# Substitutions in a minibinder against a Novosphingobium monooxygenase

The target is antibiotic biosynthesis monooxygenase from an unclassified Novosphingobium.

Target sequence: MALVHSYQLIARPGSESALGAALEALGEAAKAIAGSQGAMVLQDRKEPQKFLFLEFWDGEESRKAAGSQLPKEVMGQIMAALGGPLQMADWDRLAG

Starting binder sequence: MTKLEIEVEIAKEKLKEMKKKLDKINKAVIELAEKFFDEAKDDGELEFSLDLFKPLYRLYEAVMKGNKEKAEELRENLLFFMKAVKGEV

Computed backbone of the complex, before any changes:
Amino acid sequence: MALVHSYQLIARPGSESALGAALEALGEAAKAIAGSQGAMVLQDRKEPQKFLFLEFWDGEESRKAAGSQLPKEVMGQIMAALGGPLQMADWDRLAG
Amino acid sequence: MTKLEIEVEIAKEKLKEMKKKLDKINKAVIELAEKFFDEAKDDGELEFSLDLFKPLYRLYEAVMKGNKEKAEELRENLLFFMKAVKGEV
């Protein structure tokens, strides 16, 4: 079943632009992986430190295989820009 | 030795010093991270290792200052990213 993997991220003060740029790069890399159905980078309109990153996959096997294919330098850039808790979840894509 | 390789070796020495002052739980997080520093070969891996060092040092600082909430947050984030890069989450 098609699925969405979500990340809720909080940037360190002053790192909002760096986190956004790194997430855009991650989204482009994710879209190039076999089984990807897209990616989205969202920033909260009221709290610019808050981001939502969505990965769309055609199935669980594609999502599990994707982790090792993501660029390590981009993952490092994201990690270094975080200033709060990271939350993630998996969702069945029922529509859209 | 390249500039990145030199920076990684300097960071590894700092990690060893930080471990001496940390409890078992926080030491284990640094030990897991050390594998990335030891195994880094290309520029991307070297850069990831250097990016690991920043939150590892912030974890050390949080523990030394007694900020348990920040230390827990940093541990959880570090563990997630280290596992994610290996494809384990």

All structures and binding outcomes here are computed predictions, not measurements.

## Design 1: L78I

With L78I in the binder's fourth helix, predicted association is strongly favored over the starting sequence, our first reference. Leu78 only grazes target Met79, and its replacement makes no lasting contact, so the interface does not explain the gain. This design becomes the reference.

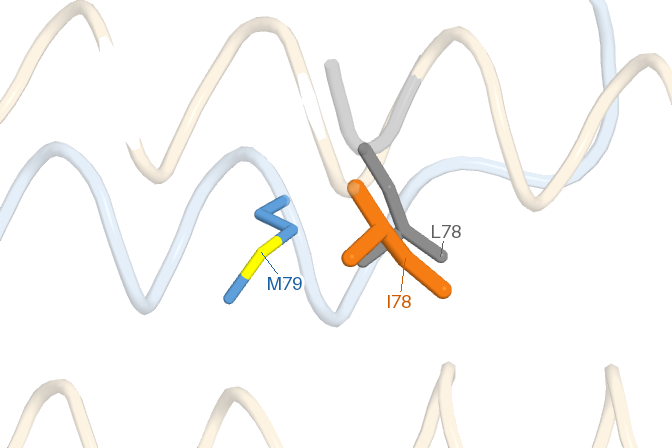
L78I beside target Met79, with the old side chain gray, the new one orange and the target blue. Here and below, any dashes link polar atoms that lie close in one sampled model; the text goes by what most predictions agree on, which may be fewer bonds.

## Design 2: N77F

With N77F, predicted affinity falls sharply. Binder Asn77, on helix 4, hydrogen-bonds to the backbone of target loop residues Gly84 and Leu86. Phenylalanine instead rests against target Met79, Leu82 and Gly84, while binder Arg58 and Lys70 also lose their hydrogen bonds to the target backbone. Added nonpolar contact apparently cannot replace this polar attachment.

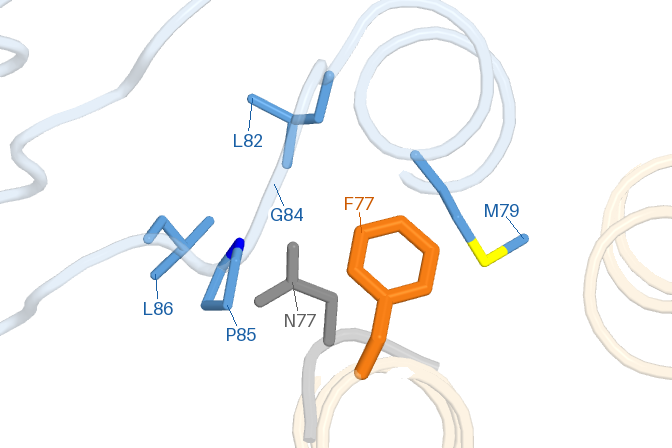
N77F with target Met79, Leu82, Gly84, Pro85 and Leu86.

## Design 3: F81A

The predicted binding verdict for F81A is much worse. From helix 4, binder Phe81 meets a hydrophobic patch of target Met75, Ile78, Met79, Leu82 and Leu86. With alanine, no reliable binding arrangement emerges, probably because a methyl group leaves most of that patch uncovered.

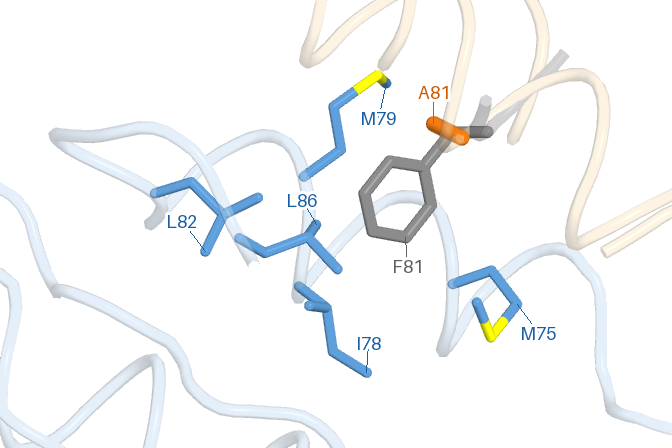
F81A with target Met75, Ile78, Met79, Leu82 and Leu86.

## Design 4: N77Q

For the binder carrying N77Q, modelled association is disfavored relative to the reference. Glutamine keeps the hydrogen bond to target Gly84 and touches Leu82, but loses the bond to Leu86. Binder Glu73 also stops bonding to target Gly84. The extra methylene probably makes the amide a poorer fit to this loop.

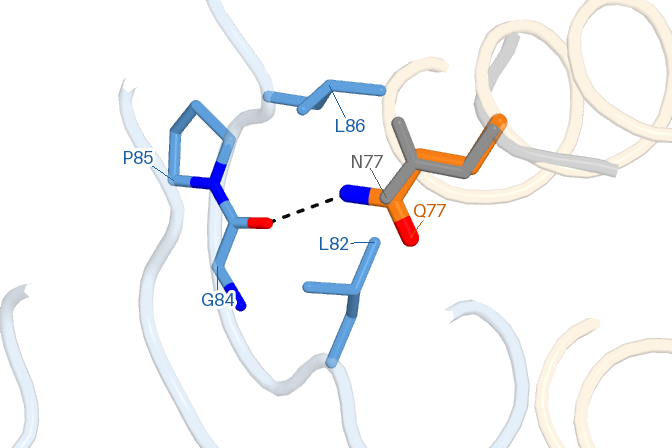
N77Q with target Leu82, Gly84, Pro85 and Leu86.

## Design 5: E73S

With E73S, affinity is expected to stay about the same. On helix 4, binder Glu73 lies against target Gly84 and Pro85 and hydrogen-bonds to the Gly84 backbone. Serine keeps only the Pro85 contact. Binder Glu45 also loses its salt bridge to target Lys72, and binder Lys70 its bond to target Gly83, suggesting these polar contacts are dispensable. The reference is unchanged.

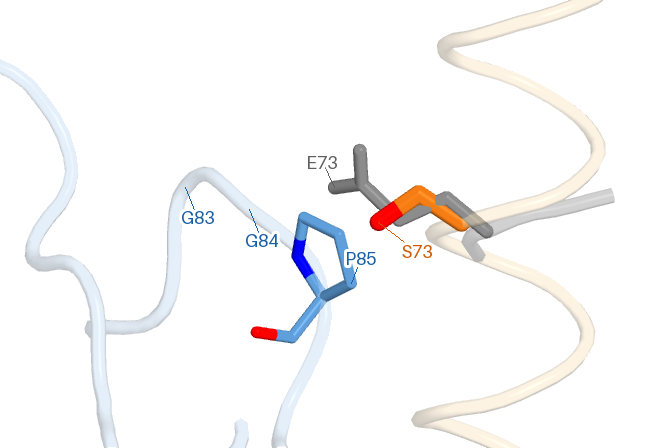
E73S with target Gly83, Gly84 and Pro85.

## Design 6: E45R

For E45R, the computed verdict is much weaker binding. Binder Glu45, on helix 3, forms a salt bridge with target Lys72. Arginine still touches that lysine but brings positive charges together, and binder Glu47 now sits near the likewise negative target Glu73. Since the previous design loses the bridge harmlessly, repulsion is the likelier cause.

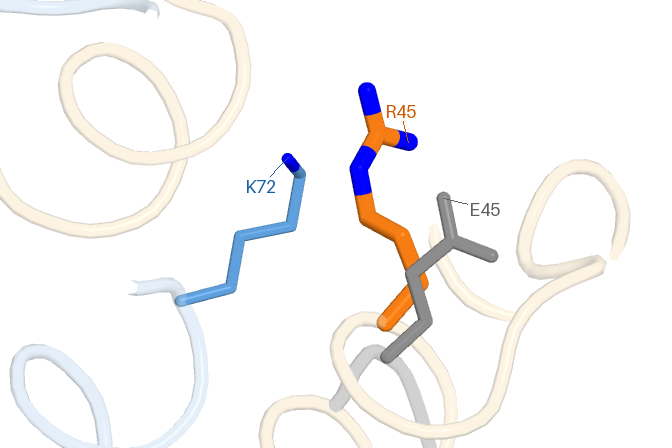
E45R beside target Lys72.

## Design 7: A84F

Association of the A84F binder is predicted to be less favorable than that of the reference. Binder Ala84, on helix 4, only brushes target Gly67 and Met75, whereas phenylalanine presses against both and reaches target Leu70. The added contacts do not explain the loss, though the ring may be too bulky here.

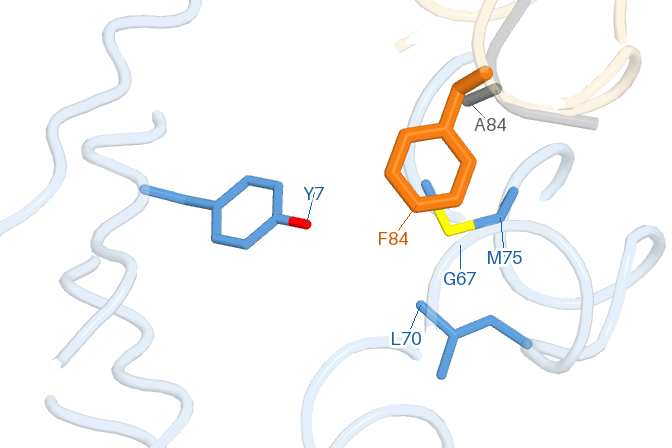
A84F with target Tyr7, Gly67, Leu70 and Met75.

## Design 8: E73H

With E73H, predicted affinity holds roughly level. Histidine preserves the contacts with target Gly84 and Pro85 but not the backbone hydrogen bond, and binder Asp42 gains a salt bridge to target Lys72. As with serine, the position appears tolerant. The reference keeps glutamate.

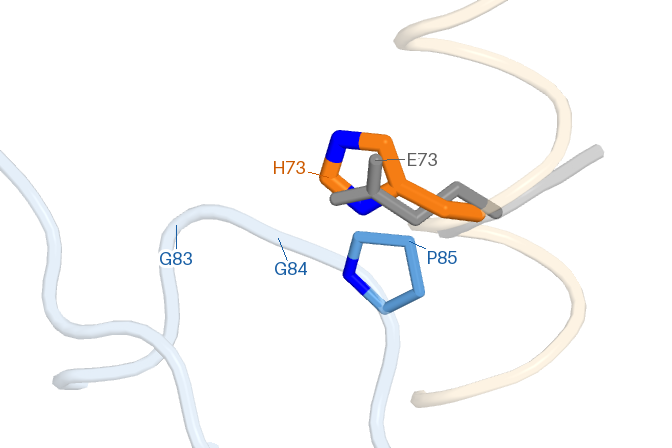
E73H with target Gly83, Gly84 and Pro85.

## Design 9: L52P

The verdict on L52P is a large drop in predicted binding. Binder Leu52 sits against target Met79, and the proline variant cannot be placed on the target with confidence. Proline lacks both leucine's reach and a backbone NH, so it may give up this contact and distort helix 3.

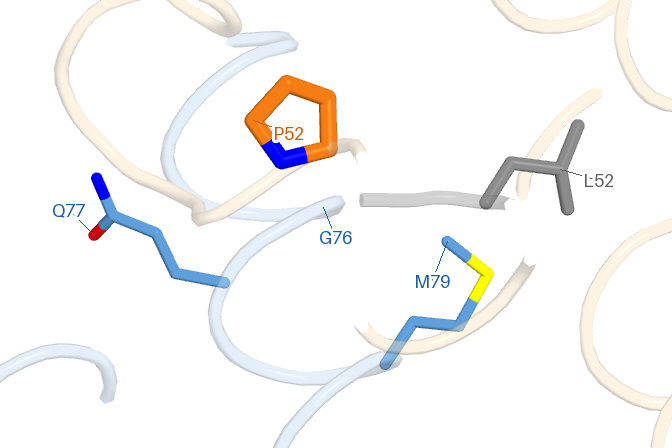
L52P laid onto the reference's pose, with target Gly76, Gln77 and Met79.

## Design 10: G87E

For the binder carrying G87E, computed association is disfavored relative to the reference. Gly87, in a binder loop, scarcely meets target Gly67 and Ser68, while glutamate settles against Ser68. That contact offers no clear explanation, but the loop may need glycine's backbone freedom.

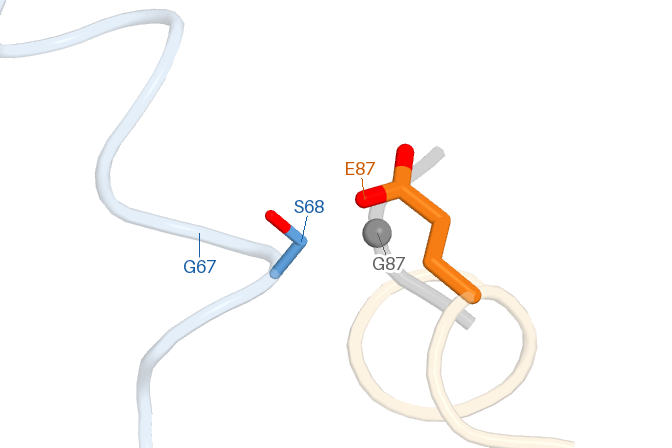
G87E with target Gly67 and Ser68.

## Design 11: D51N

After D51N, affinity is predicted to stay about level. At this helix 3 position, aspartate and asparagine both contact target Gly76 and Ala80, suggesting that the negative charge is unnecessary. At target Lys72, a contact from binder Phe48 appears and the salt bridge from binder Glu45 disappears. The substitution is not kept.

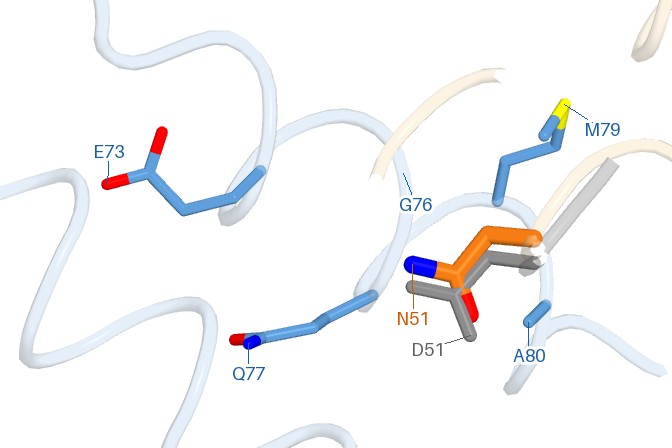
D51N with target Glu73, Gly76, Gln77, Met79 and Ala80.

## Design 12: L52F

For L52F, the modelled verdict is far poorer binding. Leucine contacts target Met79, but phenylalanine yields no dependable complex from which to read new contacts. Taken with proline, this suggests that nonpolar character is not enough and that leucine's size and shape matter.

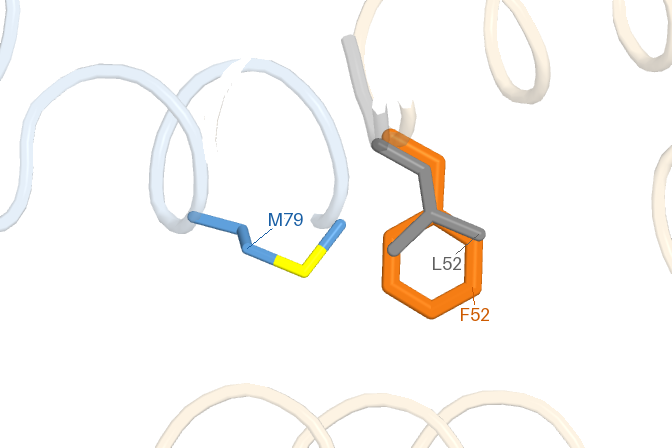
L52F beside target Met79.

## Design 13: F80Y

For the binder carrying F80Y, predicted association is favored over the reference. There, Phe80 on binder helix 4 contacts target Leu86 and Met88. Tyrosine keeps both and also meets Tyr7 on a target strand. Its hydroxyl may usefully extend the ring's reach, although no hydrogen bond is seen. This design, carrying L78I and F80Y, becomes the reference.

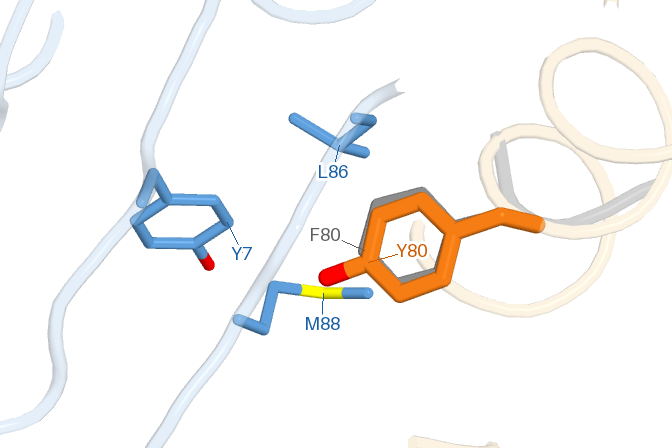
F80Y with target Tyr7, Leu86 and Met88.

## Design 14: Y80V

With Y80V, affinity is expected to decrease steeply. Valine still touches target Leu86 and Met88 but misses Tyr7, and binder Arg58 and Glu73 lose their hydrogen bonds to the target backbone. Both aromatic residues serve this position well, so a broad ring probably covers the surface better than a short, branched side chain.

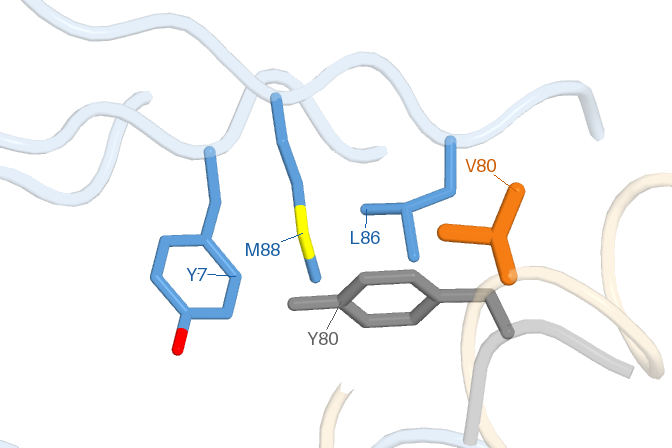
Y80V with target Tyr7, Leu86 and Met88.

## Design 15: F48E

The predicted binding verdict for F48E is much worse. Binder Phe48, on helix 3, lies over target Gly76 and Met79, and with glutamate no convincing bound structure is found. The likely cost is exchanging a hydrophobic ring for a charge on a nonpolar stretch of target helix.

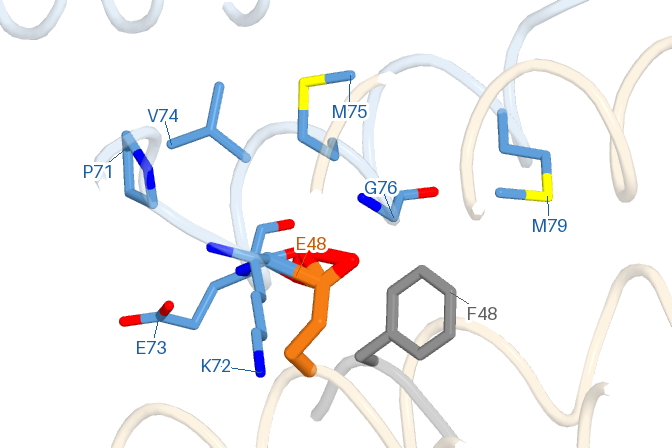
F48E with the target segment from Pro71 to Gly76, and Met79.

## Design 16: P55V

With P55V, computed association is favored over the reference. Binder Pro55 contacts target Met79, while valine reaches both Met79 and Ala80 and may also make helix 3 more regular. Binder Asp51 gains a hydrogen bond to the backbone of target Gln77. Meanwhile, binder Asn77 loses its bond to target Leu86, and binder Tyr80 its contact with target Tyr7, so neither interaction seems essential. The substitution is kept.

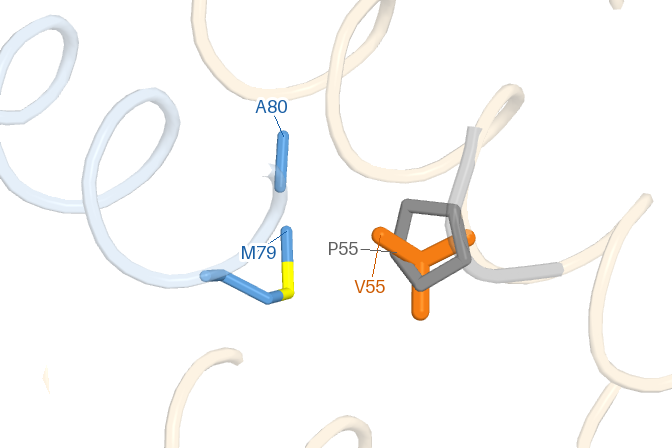
P55V with target Met79 and Ala80.

## L78I, F80Y and P55V together

The best design overall carries L78I, F80Y and P55V. It is predicted to bind far better than the starting sequence, and its interface is modelled with confidence.

Final binder sequence: MTKLEIEVEIAKEKLKEMKKKLDKINKAVIELAEKFFDEAKDDGELEFSLDLFKVLYRLYEAVMKGNKEKAEELRENILYFMKAVKGEV

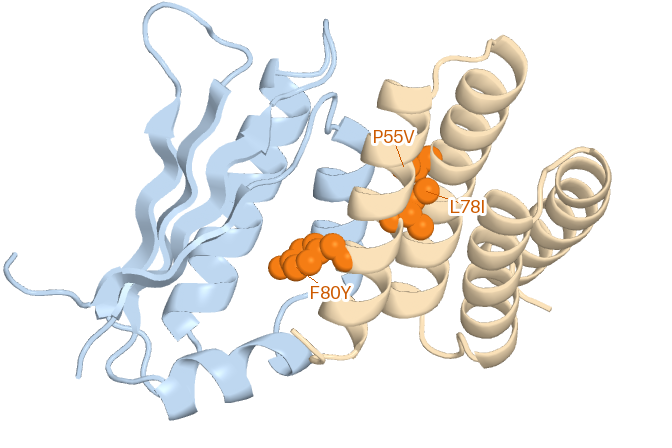
The final complex, with the target pale blue, the binder pale orange and the side chains from L78I, F80Y and P55V as orange spheres.

## What this target wants from a binder

The predictions favor a closely fitted hydrophobic face around target Met79, formed by binder Phe48, Leu52, Val55 and Phe81. Beside it, they favor an aromatic ring at binder position 80, preferably tyrosine, over target Leu86 and Met88. Isoleucine is strongly preferred to leucine at binder position 78, for reasons the contacts do not reveal.

Among polar residues, the predictions favor the short amide of binder Asn77 against the backbone of target Gly84, and glutamate over arginine at binder position 45, facing target Lys72. Binder positions 51 and 73 tolerate the polar replacements tried.

The binder changes to avoid, according to the predictions, are removing the rings at 48, 80 or 81, putting proline or phenylalanine at 52, placing a positive charge at 45, and enlarging the residues at 77, 84 or 87.